# Editing an antibody against a DsrE family protein

Our target is a bacterial protein of the DsrE family, or possibly one domain of it. The site we will look at spans a helix, a loop and the start of a strand, mixing charged side chains with hydrophobic ones.

Here is the target: MAEELKLLIHVAQKERWDIATKNALNFLKTAKEGETLKVVLIANGDSVTRCTKCDRALFDNLKQLVLDGGKVFLCENSLRNFEIPKSRLPEVFDTVPAAIRALVDYQRDGWIYVRP

And here is the starting antibody Fv: VH: QVQLVQSGAEVKKPGSSVKVSCKASGGSIFDRAYGWVRQAPGQGLEWVGSVILLKGKINYARKFQGRVTITADKSSNIAYMELTSLRFEDTAVYYCARLEKGWYPDYPGRHYYAMAVWGQGTTVTVSS VL: QSALTQPPSASGSPGQSVTISCTGTYNDVGRYGYVSWYQQHAGKVPKLMIFEGKPASSGVPDRFSGSKSGNTASLTVSGLQAEDEADYYCSSNADSPLNIVFGGGTKLTVL

Co-folded model of the target and the binder:
């Protein structure tokens, strides 16, 4: 039976992007034979402001995460609060209407919560 | 600012293939979605296909399914559209465009695309 | 096939308002709320004019506006000027964000 490991990383502060992204990339490297690893980042609060001023190193790591099958979601409520239009978001970022609801829904679907 | 510079005009015979290039400057082609549109002489705009390279998502118009391939070279930052089995009616100007993501106010979490930045166009003429 | 229907032509005198329609299905136009509009001068590349229901950039005059009622979207050009003479295309995204459908185009003539 193939084992699926589902990691949910919550980015609540803009300073935590670097370690959160590295944790996600490192997690994906730990796959054992027969394992399927999935990782999702969900960002809310002021962490969404980093997406418009994302330095090259972070941005390259986020792109690599998406290439490796990870997903990165920004909270639409937070984007609205900080007046960041979706049209300014690179394709590395997707959105959810409300991060707190998404965090609940993922955990109910068996995703393991980590906040770095 | 992002600029899209396309390859030069091409004259092709029926049954052959053409590969049009689109070089992006001012950002990686993996950062945004891209689309291809053509316009035959005196005719309207016709969507050919769209791609999100970062996510491996590619959609082709049904009319071109099986004859068109959209690819890219990350190191050179060039996207390509190849159209095979050319016919006289494939004579057109072919545009690449960078797509911009919008949202629907009453449908959170849903998005759409429009073609915000256009290349200069590549004239492809199919003649014997 | 879902095609967006535009009148083939429209005209107006300088200073007047002109409205160009774009009719599709519920899934193409009515359901989600926004149709995009493009302007193309003869021999030029298309330019995105209306995005998210408003002028697409600061380079698009506020006299260009978009609206929708039912399955019909409309482009209104107020204070018509000679430079507005061009072809206009609507577009939508029906089943997938990556699938783009264009209308047949409307030639706007300034009298």

Everything you will hear about structure and binding is computed, and none of it is measured. The antibody's chains are VH and VL, each numbered sequentially rather than by an antibody scheme. We compare each candidate with the template, meaning the best design so far.

## VH lysine 101 to threonine and tryptophan 103 to tyrosine

We begin in CDR-H3, changing VH lysine 101 to threonine and tryptophan 103 to tyrosine. Predicted affinity decreases sharply. In the template, Lys101 forms a salt bridge with target Glu91, and Trp103 rests against target Lys86. The edits remove a charge and shrink a ring, but the candidate has no reliable pose, and we cannot separate their effects.

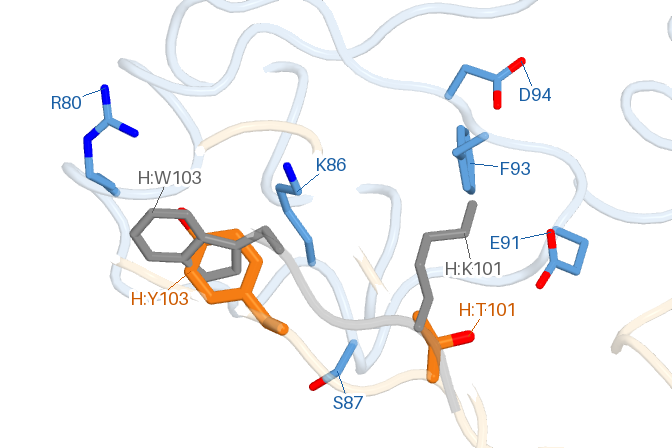
VH lysine 101 to threonine and tryptophan 103 to tyrosine near target Lys86, Glu91 and Asp94, with old side chains gray, new ones orange and target residues blue. Dashes in these pictures mark polar contacts in a single prediction; the text goes by what most predictions agree on, which may be fewer bonds.

## VH glutamate 100 to aspartate

Now we shorten VH glutamate 100 to aspartate. This candidate is more likely to bind, by the model, and becomes the template. Glu100 lies against target Ser87, whereas Asp100 meets target Arg88 and forms a salt bridge with it. VH Lys101 and VL Phe51 also engage Arg88, and VH Phe30 reaches target Leu67, although contacts with target Ser87 and Pro97 are lost. The shorter acid seems to help the antibody settle around that arginine.

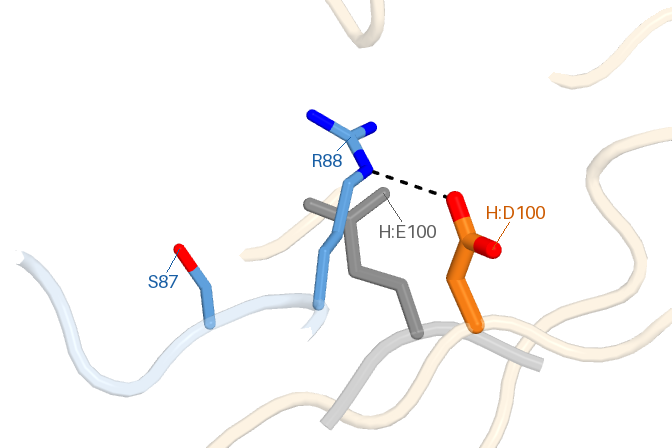
VH glutamate 100 to aspartate, with target Ser87 and Arg88.

## VH aspartate 31 to tyrosine and tryptophan 103 to leucine

Take VH aspartate 31 to tyrosine together with tryptophan 103 to leucine, and the antibody is much less likely to bind, by the model. Asp31, in CDR-H1, normally touches target Phe59, pairs with Lys63 and makes a backbone hydrogen bond with Glu91. VH Trp103 both contacts target Lys86 and hydrogen-bonds to its backbone, a bond leucine's side chain cannot supply. No convincing pose emerges, and either edit could be responsible.

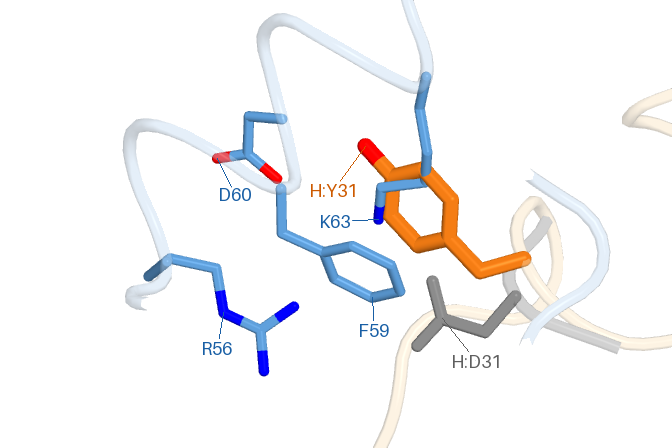
VH aspartate 31 to tyrosine, with the candidate laid onto the template's pose near target Phe59 and Lys63.

## VH aspartate 31 to tryptophan

What about VH aspartate 31 to tryptophan, alone? Predicted affinity decreases steeply, again without a trustworthy pose. Tryptophan cannot form the salt bridge with target Lys63, and its bulk may disturb the close backbone approach to Glu91.

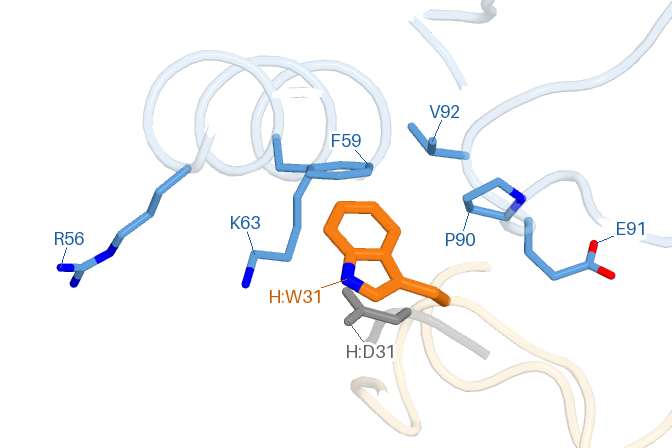
VH aspartate 31 to tryptophan, with target Phe59, Lys63 and Glu91.

## VL phenylalanine 51 to leucine

In the VL framework, we change phenylalanine 51 to leucine. Predicted affinity decreases. Phenylalanine lies against target Arg88, while leucine only grazes Ser87. VH Asp100 loses its hold on Arg88 too, and several of the starting design's contacts return. A flat aromatic ring may support the arginine in a way leucine cannot.

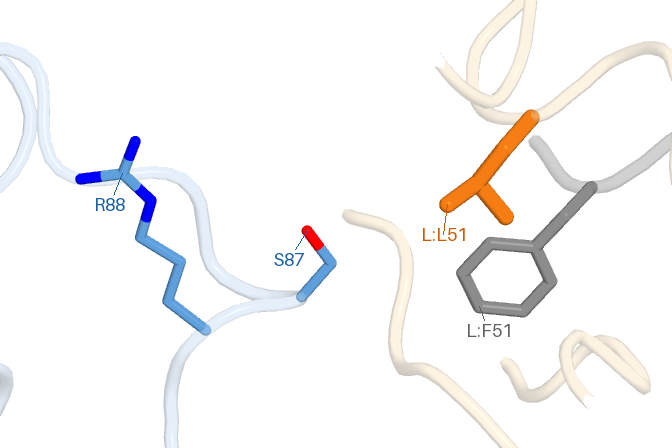
VL phenylalanine 51 to leucine, with target Ser87 and Arg88.

## VH arginine 32 to leucine

Back in CDR-H1, VH arginine 32 to leucine gives a candidate far less likely to bind, by the model. Arginine donates hydrogen bonds to the backbone of target Arg88 and Leu89. Leucine merely brushes Glu91, and VL Phe51 slips off Arg88. It appears to offer nothing in exchange for those bonds.

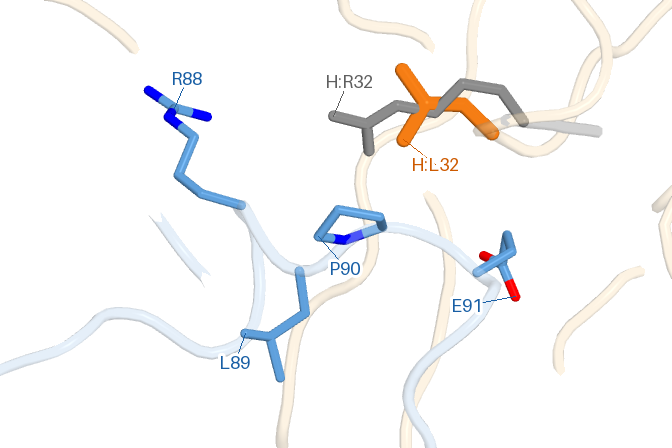
VH arginine 32 to leucine, with target Arg88, Leu89 and Glu91.

## VH lysine 55 to threonine

In CDR-H2, we try VH lysine 55 to threonine, and predicted affinity decreases greatly. Lysine forms salt bridges with target Glu91 and Asp94 and a hydrogen bond to the Glu91 backbone. Threonine, short and neutral, just skims target Val66. This acidic patch seems to need both reach and positive charge.

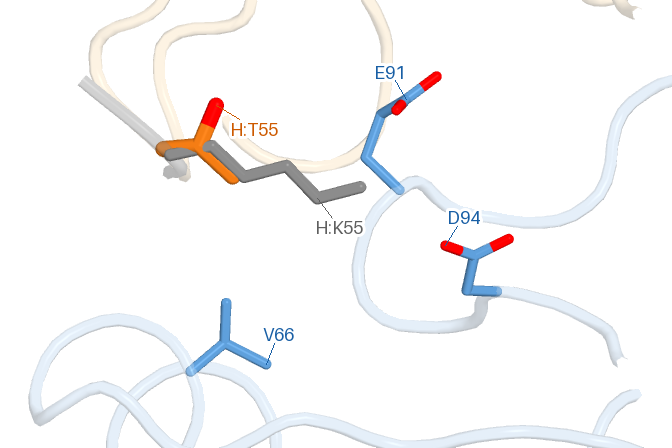
VH lysine 55 to threonine, with target Val66, Glu91 and Asp94.

## VH arginine 32 to phenylalanine and glycine 56 to arginine

Here we pair VH arginine 32 to phenylalanine with glycine 56 to arginine. Predicted affinity increases, and both edits enter the template. Phe32 gives up the backbone hydrogen bonds but settles against target Pro90, and aromatic rings often suit proline. VH Arg56 hydrogen-bonds to the backbone of target Leu67, where glycine had no lasting contact. So arginine at 32 is replaceable, though we cannot say which edit brings the gain.

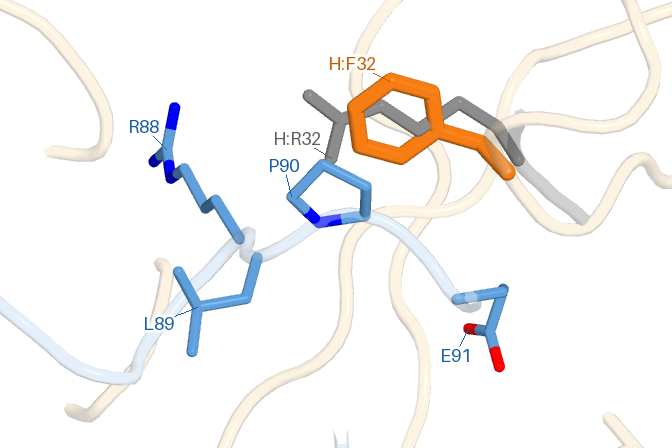
VH arginine 32 to phenylalanine, with target Arg88, Leu89 and Pro90.

## VH lysine 101 to arginine

With VH lysine 101 to arginine, the antibody is more likely to bind, by the model, and we carry the edit forward. Arginine keeps lysine's salt bridges with target Glu91 and Asp94 and its backbone bond with Arg88. It also lies against Glu91 and adds hydrogen bonds to the backbone of Leu89, Pro90 and Phe93. The charge is the same, so the likely advantage is the guanidinium group, which can serve several acceptors at once.

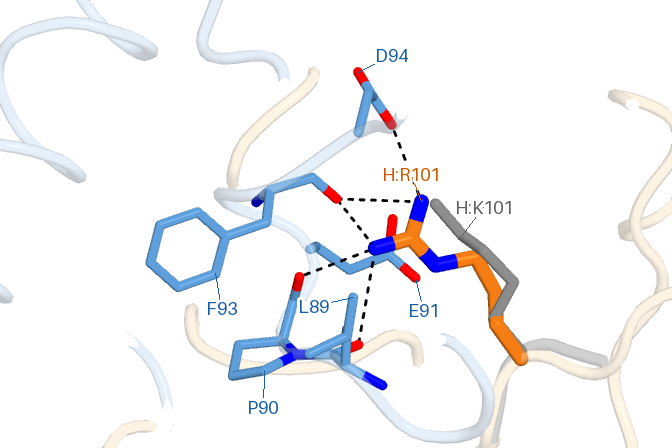
VH lysine 101 to arginine, with target Leu89, Pro90, Glu91, Phe93 and Asp94.

## VH leucine 54 to phenylalanine

Next comes VH leucine 54 to phenylalanine, in CDR-H2. Predicted affinity decreases substantially. Leucine nestles among target Lys63, Val66, Leu67, Glu91 and Val92, and phenylalanine misses Leu67. Neighboring VH residues lose contacts with target Phe59, Leu67 and the Glu91 backbone, and new salt bridges to target Arg56 and Asp60 do not compensate. The larger ring probably shifts the fit.

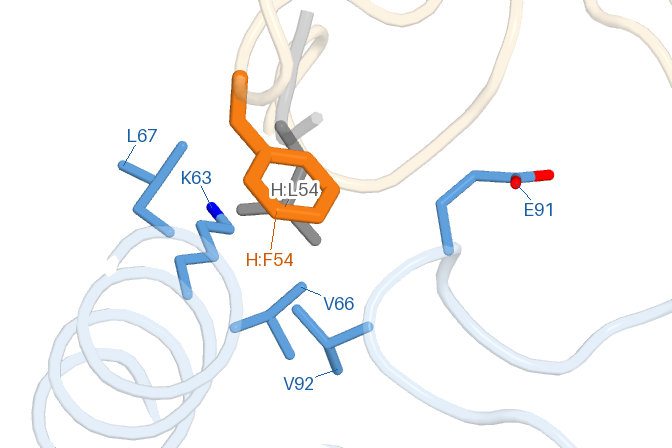
VH leucine 54 to phenylalanine, with the template laid onto the new pose near target Lys63, Val66, Leu67 and Val92.

## VH serine 28 to proline and arginine 101 to lysine

Combining VH serine 28 to proline with arginine 101 to lysine makes the candidate much less likely to bind, by the model. Position 28, in CDR-H1, hardly meets target Lys63 either way. Lys101 keeps the salt bridges but loses arginine's extra backbone bonds. Our earlier comparison of these two bases suggests that this explains some of the loss, though proline may contribute.

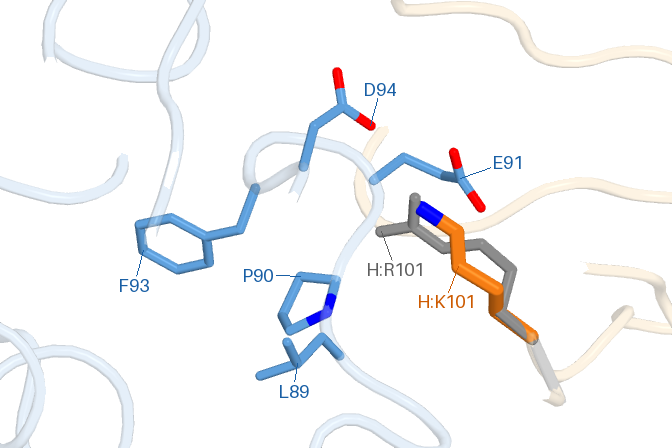
VH arginine 101 to lysine, with target Leu89, Pro90, Glu91, Phe93 and Asp94.

## VH arginine 101 to histidine

For VH arginine 101 to histidine, predicted affinity decreases sharply. Arginine's hydrogen bonds and salt bridges give way to glancing contacts with target Lys86, Ser87, Leu89 and Glu91. Histidine is shorter and mostly neutral, which probably leaves the acidic loop unsatisfied.

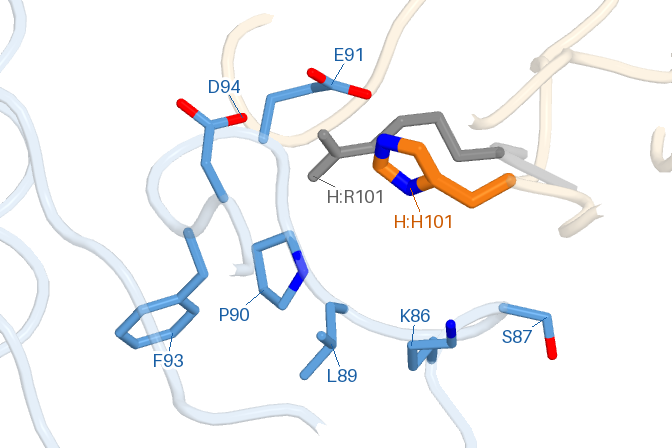
VH arginine 101 to histidine, with target Lys86, Ser87, Leu89, Glu91 and Asp94.

## VH aspartate 31 to serine and aspartate 100 to glutamate

We change VH aspartate 31 to serine and aspartate 100 to glutamate. The result is less likely to bind, by the model. Ser31 keeps the contacts with target Phe59 and Glu91 but loses the salt bridge to Lys63. Glu100 this time retains the salt bridge with target Arg88. The missing charge is a plausible cause, but glutamate also trailed aspartate earlier, so both edits may matter.

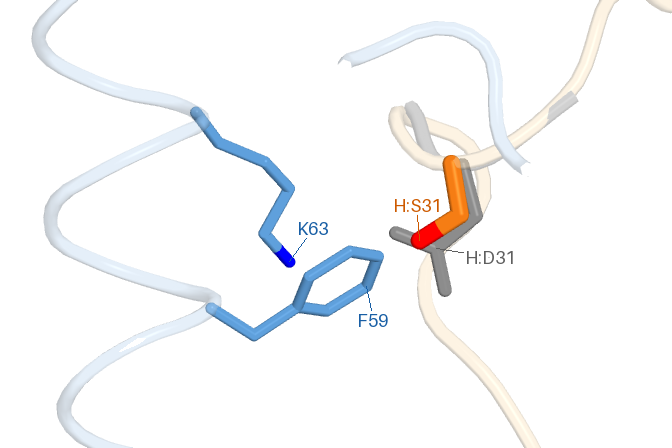
VH aspartate 31 to serine, with target Phe59 and Lys63.

## VH arginine 101 to glycine

Changing VH arginine 101 to glycine leaves the antibody far less likely to bind, by the model, with no dependable pose. The side chain that held target Glu91, Asp94 and the surrounding backbone is gone, and glycine may also loosen CDR-H3.

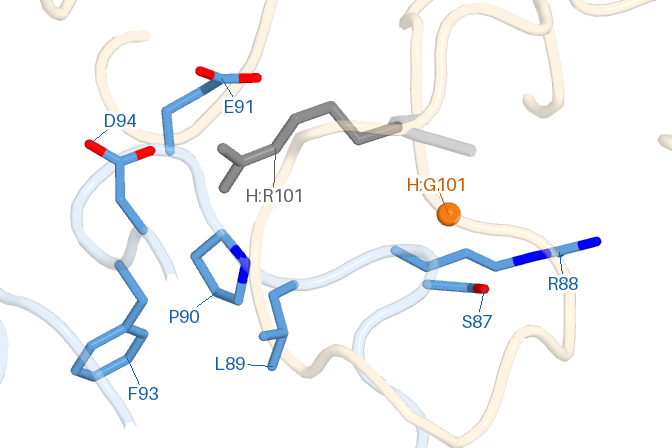
VH arginine 101 to glycine, with the candidate laid onto the template's pose near target Arg88, Glu91 and Asp94.

## What this target wants

Our best design carries VH Phe32, Arg56, Asp100 and Arg101. Its modelled interface is confident, and it is far more likely to bind than the starting antibody, by the model.

Here is its sequence: VH: QVQLVQSGAEVKKPGSSVKVSCKASGGSIFDFAYGWVRQAPGQGLEWVGSVILLKRKINYARKFQGRVTITADKSSNIAYMELTSLRFEDTAVYYCARLDRGWYPDYPGRHYYAMAVWGQGTTVTVSS VL: QSALTQPPSASGSPGQSVTISCTGTYNDVGRYGYVSWYQQHAGKVPKLMIFEGKPASSGVPDRFSGSKSGNTASLTVSGLQAEDEADYYCSSNADSPLNIVFGGGTKLTVL

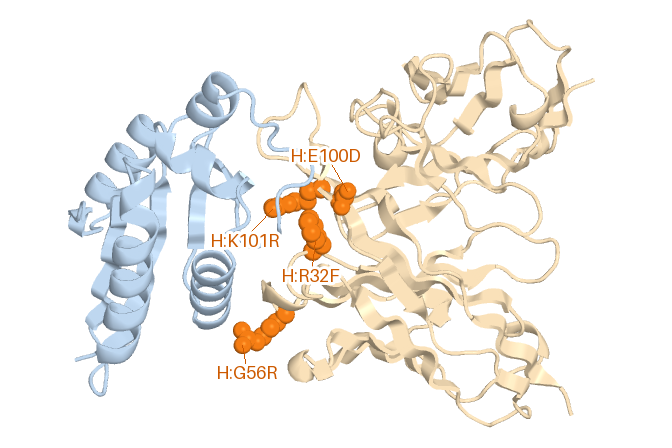
The final complex, with the target pale blue, the antibody pale orange and side chains that differ from the start as orange spheres.

The predictions favor long, positive side chains facing target Glu91 and Asp94: lysine at VH 55 and arginine at VH 101, where it also bonds to the loop's backbone. They favor aspartates opposite the target's bases, at VH 31 for Lys63 and VH 100 for Arg88, with the ring of VL Phe51 alongside that arginine.

Leucine at VH 54 suits the hydrophobic patch of target Val66, Leu67 and Val92. VH Phe32 and Arg56 are favored as a pair, and VH Trp103 is worth keeping against target Lys86, though it is never edited alone. The predictions argue against short or neutral residues at VH 55 and 101, bulky rings at VH 31 and 54, and leucine at VH 32 or VL 51.